# Fitting a nanobody to an HPr domain-containing protein

This site posed a problem of mixed chemistry. The target, an HPr domain-containing protein from Eubacteriales, offered hydrophobic side chains on its helices, a polar asparagine among them, and acidic residues on neighboring strands. A binder had to cover the greasy surface without leaving polar groups stripped of water and unpaired.

Target sequence: MSEMMIKFQNPEEVLDFVNKVAKYPFNMDMKRGRFVVDAKSILGIMNLGFNNPIELKIYDEDCEELKQEISKYAAA

Starting nanobody (VHH): EVQLVESGGGLVQPGRSLTLSCAASGFTLAGNSKGWYRQAPGKQRELVAAIVGSYTVYADSVKGRFTISRDNAKNSIYLQMNSLRPEDTALYYCAATRVGDRGDYWGQGTQVTVSS

In silico complex, binder last:
């Protein structure tokens, strides 16, 4: 499992993010507090809100290509 | 029990309009993310339009032609599709996700075919 902090400013960024992660076969969750959603669910991610750090959990160890593709959404 | 039921699909000529409806039962659409997806033969399912709080989002391919709206009193959402093109031919799904649930809820879909 790999983890990364993600942040979105608007719905268009969520659309771009999901288009990129949907290409990968492994499961991914996004978590904010006690709320967990499928990282491939546009509607689910939007329910977590915008301009907030969100934890991305990637359930595969071989995910460096994915991390590079989504690096522009990384939060500190 | 959550159910989403789409209606309003059909066969129409290019340039014409259709309105799709989706009625929800078993949960309240107000306050939750909801929208329309479509899947054409041989293609992956794609978002068409969504409502999330004060945000409305559209796929670039439908922007300016399609309008999503809601009627909270009827626990329903709608998709007004204007200036239809053959490329809009697809199975259209209503979808929603409840705050606190991990997964999405899906309808069975309604077919829209745009052909002369």
């Amino acid at each position: 499992m790999s983890e990364m902090m993600i942040k979105f400013q608007n719905p268009e960024e969520v659309l771009d993010f999901v288009n990129k992660v949907a290409k990968y076969p492994f499961n991914m969750d996004m978590k904010r507090g006690r709320f967990v959603v499928d990282a491939k669910s546009i509607l689910g991610i939007m329910n977590l809100g915008f301009n907030n750090p969100i934890e991305l959990k990637i359930y595969d160890e071989d995910c460096e290509e994915l991390k590079q593709e989504i690096s522009k959404y990384a939060a500190a | 029990e959550v159910q989403l039921v789409e209606s309003g699909g059909g066969l129409v000529q290019p340039g014409r309009s259709l309105t799709l409806s989706c009625a929800a039962s078993g949960f309240t659409l107000a306050g939750n993310s909801k929208g329309w997806y479509r899947q054409a033969p041989g293609k992956q399912r794609e978002l068409v339009a969504a409502i999330v709080g004060s945000y409305t989002v559209y796929a670039d391919s439908v922007k300016g032609r399609f309008t999503i709206s809601r009627d909270n009193a009827k626990n329903s959402i709608y998709l007004q599709m204007n200036s239809l093109r053959p490329e809009d031919t697809a199975l259209y799904y209503c979808a929603a996700t409840r705050v606190g649930d991990r997964g999405d809820y899906w309808g069975q879909g309604t077919q829209v075919t745009v052909s002369s």

All structures and effects on binding here were computed predictions, and none was measured. Numbering runs sequentially along each chain, not by an antibody scheme.

At the start, the binder's Ser33, Tyr37 and Thr97 gathered around target Leu43. Its second binding loop, CDR2, lay against target Pro11, Leu15, Met46 and Phe50, while CDR3 reached the acidic strands. Each trial mutated the best binder so far, called the parent.

## 1. Positions 34 and 104

The first model combined lysine 34 to arginine with aspartate 104 to lysine, and predicted binding appeared unaffected. Position 34, in CDR1, only grazed target Leu43 either way. In CDR3, Asp104 had hydrogen-bonded to target Ser41, whereas Lys104 leaned on target Leu43, possibly an even exchange. The parent was kept.

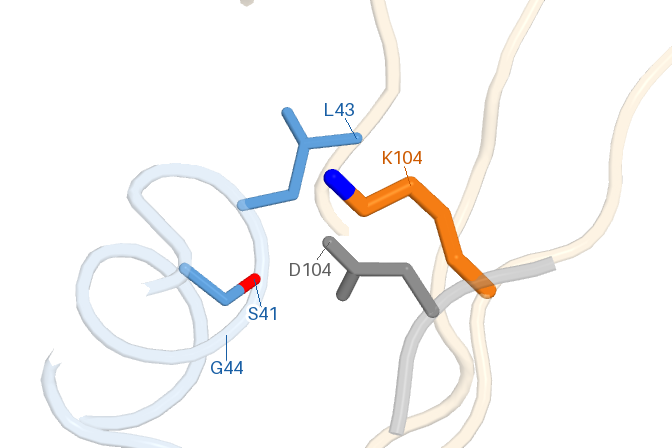
Aspartate 104 to lysine, with the old side chain gray, the new one orange, and target Ser41, Leu43 and Gly44 blue. Throughout, dashed lines are the polar contacts of just the one model drawn; only those that persist from model to model count as bonds in the text.

## 2. Positions 35 and 102

With glycine 35 to glutamate and arginine 102 to threonine in place, the binder was predicted to bind far worse, and the parent stayed. Arg102, in CDR3, had formed salt bridges with target Asp29 and Asp38, while Gly35, in CDR1, brushed target Leu43. The variant could not be placed reliably, so lost charge pairing and crowding at position 35 were only conjectures.

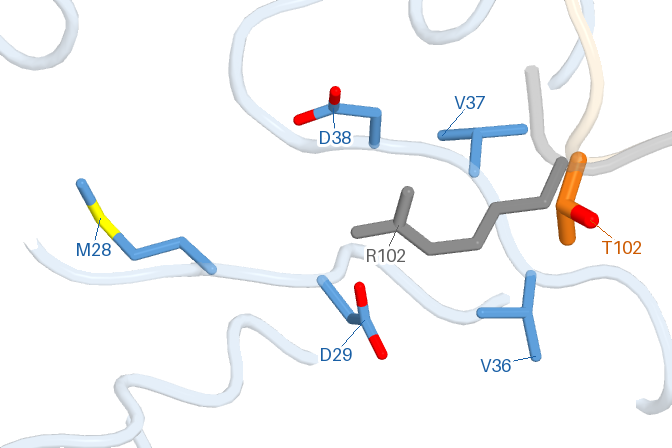
Arginine 102 to threonine, overlaid on the parent's pose, near target Asp29, Val37 and Asp38.

## 3. Positions 100 and 104

Carrying glycine 100 to leucine and aspartate 104 to leucine, both in CDR3, the binder roughly matched the parent in computed affinity. Leu100, like the glycine, scarcely reached target Phe35. Leu104 traded the hydrogen bond to target Ser41 for packing against Leu43, again suggesting that this bond was replaceable. Neither mutation was retained.

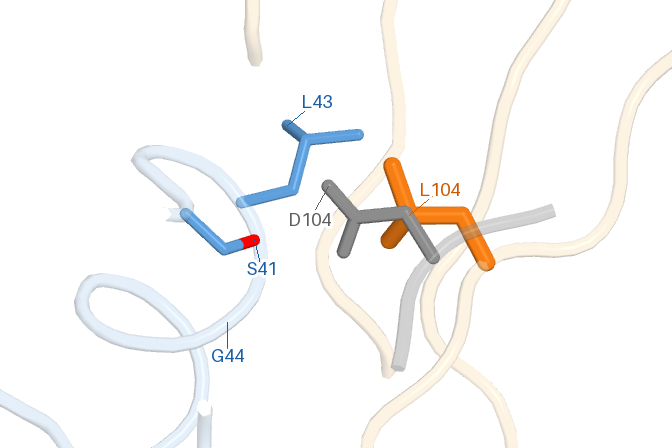
Aspartate 104 to leucine, beside target Ser41, Leu43 and Gly44.

## 4. Positions 33 and 102

Modeled together, serine 33 to aspartate and arginine 102 to lysine appeared to impair binding, and both were dropped. In CDR1, Asp33 lost the serine's hydrogen bond to the backbone of target Leu43, though it bonded to that of Asn47. Lys102 kept the salt bridge to target Asp29 but not Asp38, perhaps because one amine spans less than arginine's broad guanidinium group. Either mutation could have been responsible.

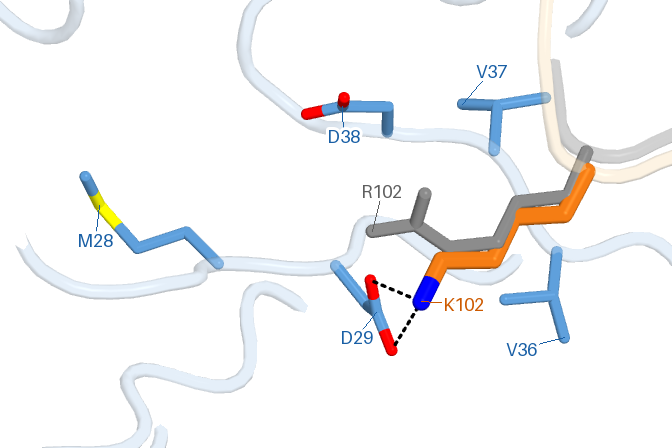
Arginine 102 to lysine, near target Asp29, Val36, Val37 and Asp38.

## 5. Positions 34 and 98

With lysine 34 to aspartate and arginine 98 to lysine, predicted binding was about the same, so the parent remained. Before and after, position 34 only skimmed target Leu43, and position 98, in CDR3, skimmed target Asn47. Even a charge reversal seemed tolerable at this fringe.

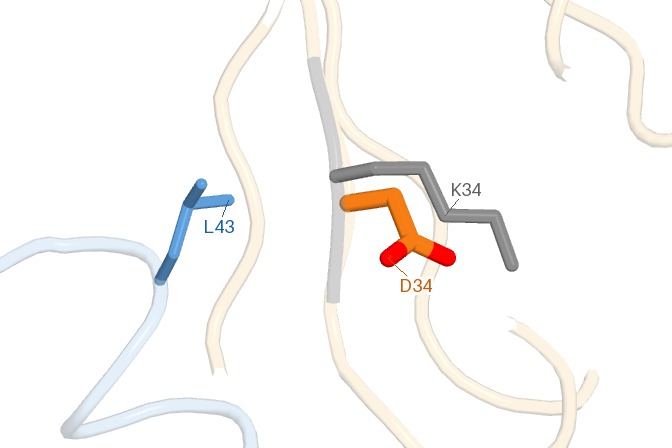
Lysine 34 to aspartate, with target Leu43.

## 6. Positions 35 and 102

Carrying glycine 35 to valine and arginine 102 to asparagine, the binder formed a far weaker predicted interaction and was discarded. No dependable pose emerged. Neutral asparagine could not reproduce the salt bridges to target Asp29 and Asp38, but both trials that lost the pose also added a side chain at position 35, where there may have been no room.

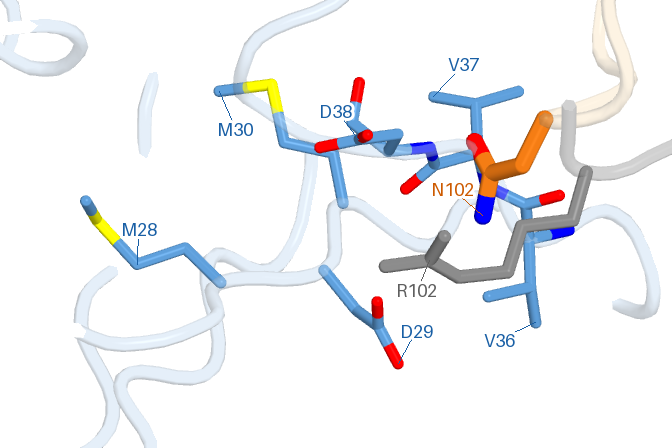
Arginine 102 to asparagine, overlaid on the parent's pose, near target Asp29, Val37 and Asp38.

## 7. Position 55

The model next tested tyrosine 55 to tryptophan, which appeared to enhance binding. In CDR2, Tyr55 had rested on target Pro11 and Phe50. Trp55 kept both and reached target Asn10 as well, so the larger ring system probably covered this patch more fully. This variant became the parent.

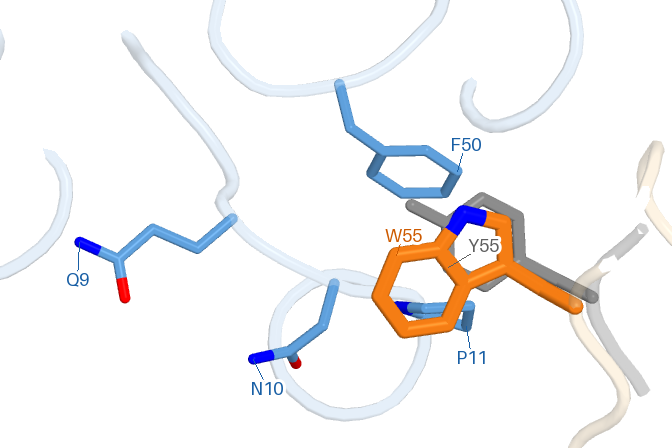
Tyrosine 55 to tryptophan, among target Gln9, Asn10, Pro11 and Phe50.

## 8. Positions 96 and 100

With alanine 96 to tryptophan and glycine 100 to tryptophan in CDR3, the binder was expected to bind far worse. Trp100 gained packing on target Phe35, while Trp96, like the alanine, hardly met target Leu43. The binder's Arg102 lost its packing on target Val37 and Asp38, suggesting that the added bulk displaced the loop. The parent stood.

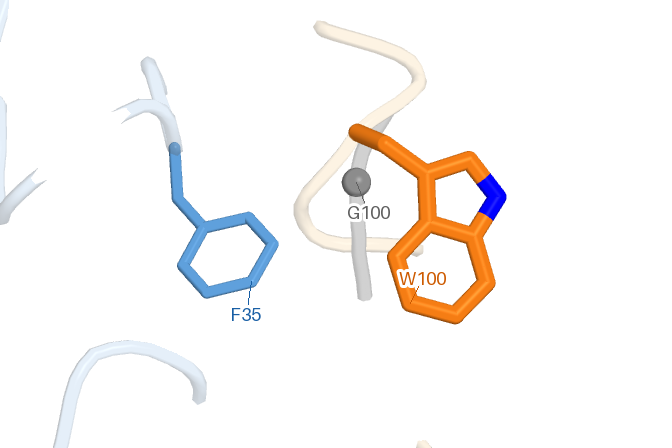
Glycine 100 to tryptophan, beside target Phe35.

## 9. Position 57

Carrying valine 57 to arginine in CDR2, the binder had weaker computed affinity and was set aside. Valine had touched target Pro11, Glu12 and Leu15. Arginine formed a salt bridge with Glu12 but left Pro11, and the binder's Trp55 came away from target Phe50. The new ion pair apparently did not repay the lost packing.

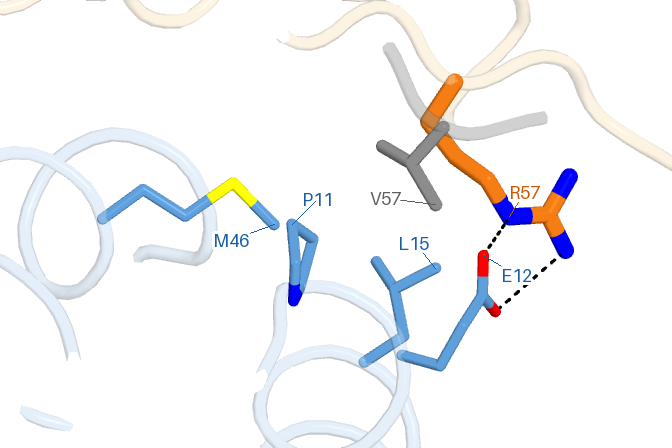
Valine 57 to arginine, near target Pro11, Glu12, Leu15 and Met46.

## 10. Positions 99 and 102

Modeled as a pair, valine 99 to isoleucine and arginine 102 to tyrosine appeared to strengthen binding, and both were carried forward. In CDR3, the longer Ile99 added target Phe35 to the existing contact with Asn47. Tyr102 gave up both salt bridges, but hydrogen-bonded to target Asp29 and lay across Asp29, Val36, Val37 and Asp38. A positive charge was therefore dispensable in the model, and a ring with a polar tip plausibly suited these partly greasy, partly acidic strands.

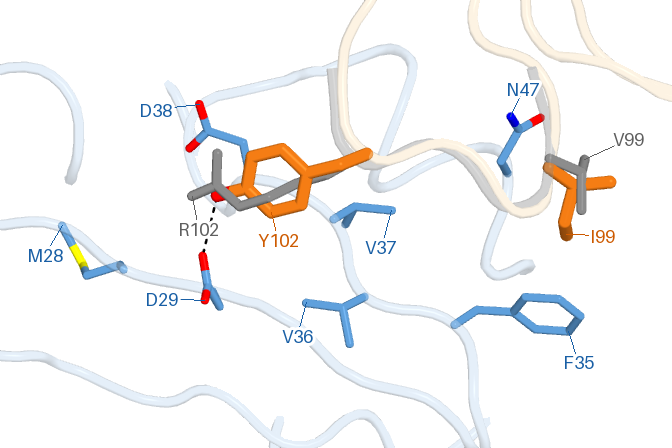
Arginine 102 to tyrosine and valine 99 to isoleucine, with target Asp29, Phe35, Val36, Val37, Asp38 and Asn47.

## 11. Positions 56 and 97

With threonine 56 to isoleucine and threonine 97 to histidine, the binder was predicted to bind better and became the parent. Position 56, in CDR2, remained marginal to target Pro11 and Glu12. His97, in CDR3, preserved the packing on target Leu43 and Gly44 and the backbone hydrogen bond to Asn47, and its ring added another bond to Asn47. That target residue also gained a bond from binder Asn32 while losing two from Ser33. Histidine seemed the likelier contributor, but it was not tested alone.

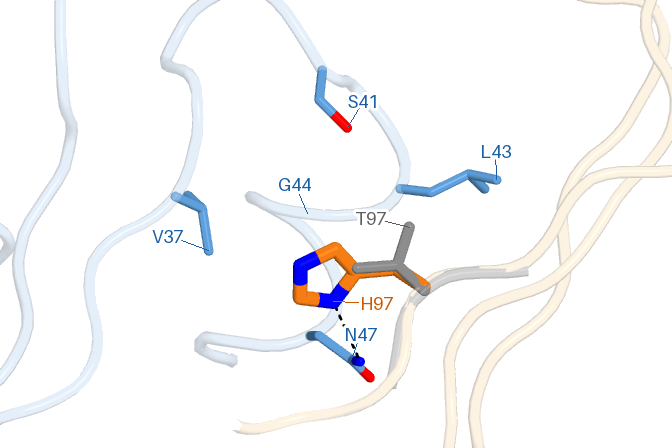
Threonine 97 to histidine, near target Leu43, Gly44 and Asn47.

## 12. Positions 33 and 102

Carrying serine 33 to aspartate and tyrosine 102 to arginine, the binder formed a far weaker modeled interaction, and the parent was kept. Arg102 recovered the salt bridges to target Asp29 and Asp38 but lacked the contact with Val36. Asp33 again lost the bond to the backbone of target Leu43, and binder Asn32 let go of target Asn47. A carboxylate beside leucine may have been costly to bury.

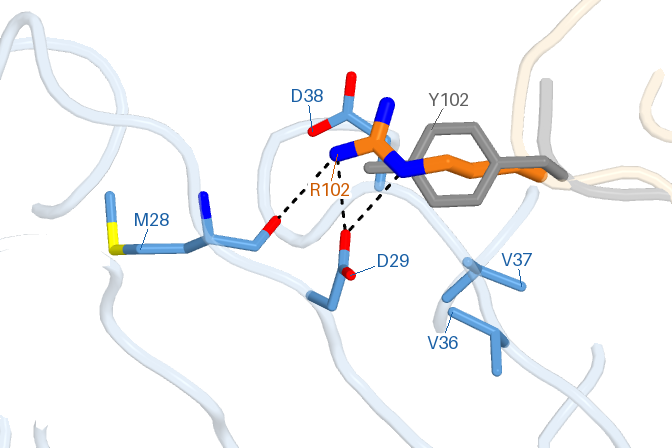
Tyrosine 102 to arginine, with target Met28, Asp29, Val36, Val37 and Asp38.

## 13. Positions 33 and 99

This model joined serine 33 to glycine with isoleucine 99 to valine, and predicted binding fell. Gly33 gave up the serine's packing and hydrogen bonds, barely reaching target Leu43 and Asn47. Binder Asn32 and His97 each lost a bond to Asn47 too. Val99 still met target Phe35 and Asn47, so the contacts pointed toward glycine without clearing valine. Neither was adopted.

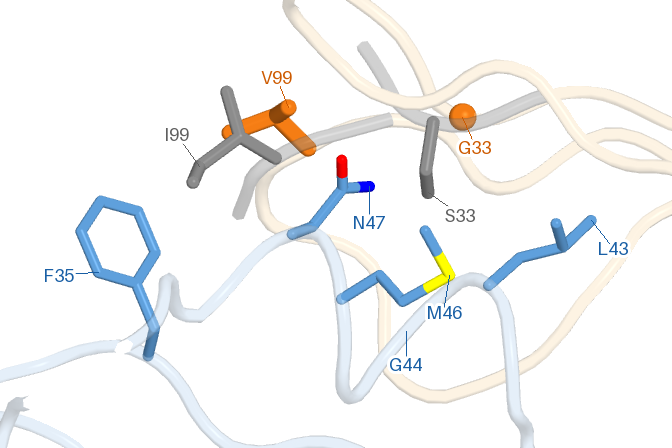
Serine 33 to glycine and isoleucine 99 to valine, near target Phe35, Leu43 and Asn47.

## 14. Positions 55 and 97

With tryptophan 55 to isoleucine and histidine 97 to tyrosine, the binder was expected to bind worse, and the parent remained. Ile55 held target Phe50 but lost Asn10 and Pro11. Tyr97 added packing on target Val37 and Asn47 yet lost both hydrogen bonds to Asn47, and the bonds from binder Ser33 were rearranged. Reduced coverage, disturbed polar pairing or both could have explained the decline.

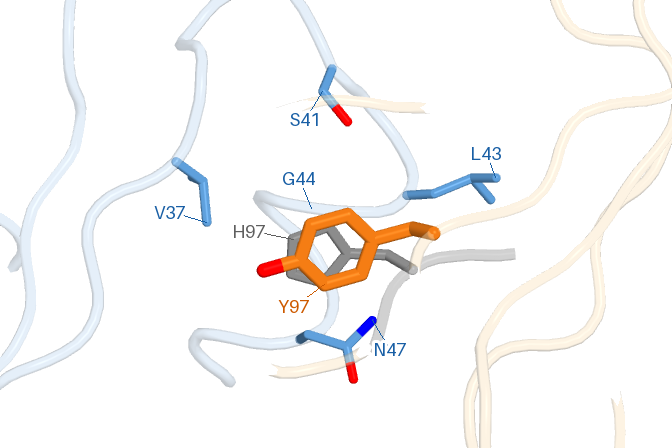
Histidine 97 to tyrosine, beside target Val37, Leu43, Gly44 and Asn47.

## 15. Positions 34 and 99

Carrying lysine 34 to tyrosine and isoleucine 99 to valine, the binder had lower predicted affinity and was not kept. Tyr34 stayed at the edge of target Leu43, and Val99 retained target Phe35 and Asn47. A hydrogen bond to Asn47 passed from binder Asn32 to Ser33. These small shifts did not explain the result.

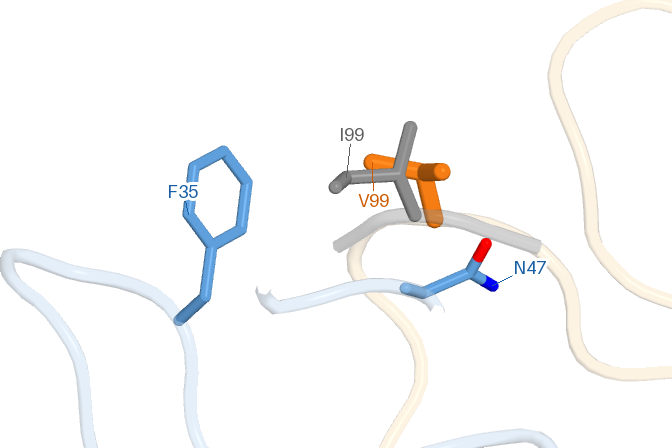
Isoleucine 99 to valine, with target Phe35 and Asn47.

## 16. Positions 57 and 98

When modeled, valine 57 to tryptophan with arginine 98 to glutamine appeared to impair binding severely. Trp57 kept target Pro11 and Glu12, adding a hydrogen bond to Glu12 and contact with Leu15, while position 98 stayed peripheral. However, binder Leu47, Ala50 and Trp55 lost their packing on target Ile42, Met46 and Phe50, respectively. As with arginine, a large residue at 57 seemed to unseat its neighbors. The parent stayed.

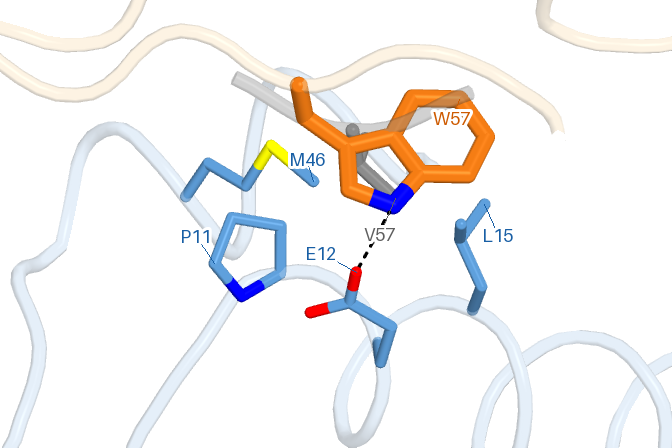
Valine 57 to tryptophan, among target Pro11, Glu12, Leu15 and Met46.

## 17. Position 33

With serine 33 to alanine alone, computed binding was about the same. Ala33 lost the hydrogen bond to the backbone of target Leu43, but still packed against that residue and bonded through its own backbone to target Asn47. The hydroxyl thus seemed optional, and its loss alone was unlikely to explain the aspartate and glycine variants. Serine was retained.

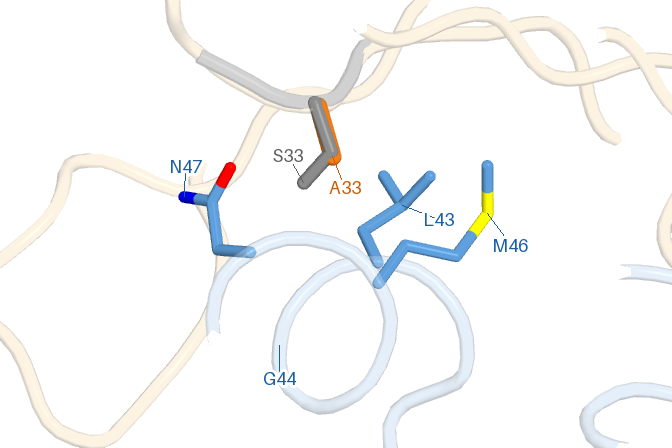
Serine 33 to alanine, near target Leu43, Gly44, Met46 and Asn47.

## 18. Positions 55 and 102

Carrying tryptophan 55 to tyrosine and tyrosine 102 to arginine, the binder formed a weaker predicted interaction than the parent, which was kept. Tyr55 lost target Asn10. Arg102 regained its salt bridges to target Asp29 and Asp38 but left Val36. The result agreed with trials 7 and 10, without separating the cost of each reversion.

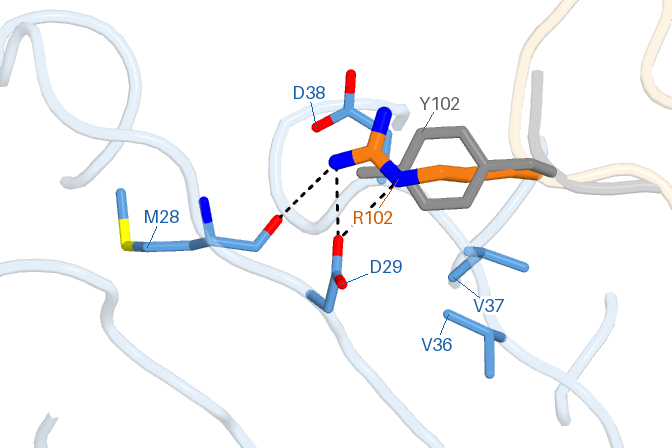
Tyrosine 102 to arginine, beside target Met28, Asp29, Val36, Val37 and Asp38.

## The resulting design and the target's preferences

The best design came from trial 11. It carried tyrosine 55 to tryptophan, threonine 56 to isoleucine, threonine 97 to histidine, valine 99 to isoleucine and arginine 102 to tyrosine. It was predicted to bind far better than the starting nanobody, with a confidently modeled interface.

Final sequence: EVQLVESGGGLVQPGRSLTLSCAASGFTLAGNSKGWYRQAPGKQRELVAAIVGSWIVYADSVKGRFTISRDNAKNSIYLQMNSLRPEDTALYYCAAHRIGDYGDYWGQGTQVTVSS

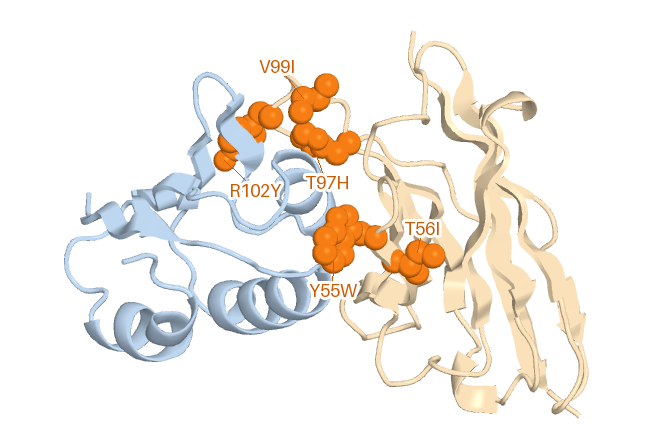
The final complex, with the target pale blue, the binder pale orange and the mutated side chains as orange spheres.

At the center, around target Leu43 and Asn47, the predictions favored a small neutral side chain at binder position 33, serine or alanine, and a histidine at 97 that could both pack and hydrogen-bond. Over target Asn10, Pro11 and Phe50, they favored tryptophan at 55, the only gain isolated by a single mutation, with a compact valine at 57. Along the target's strands, they favored isoleucine at 99 together with tyrosine at 102. Binder framework residues Tyr37 and Leu47 supplied further packing but were never varied, while position 104 tolerated quite different side chains.

The predictions disfavored bulk at 57, even when it brought a new polar bond. On the less certain evidence of paired mutations, they also argued against aspartate or glycine at 33, replacing Gly35, and placing tryptophans at both 96 and 100. Overall, they favored broader packing that left neighboring contacts in place and target Asn47 supplied with hydrogen bonds.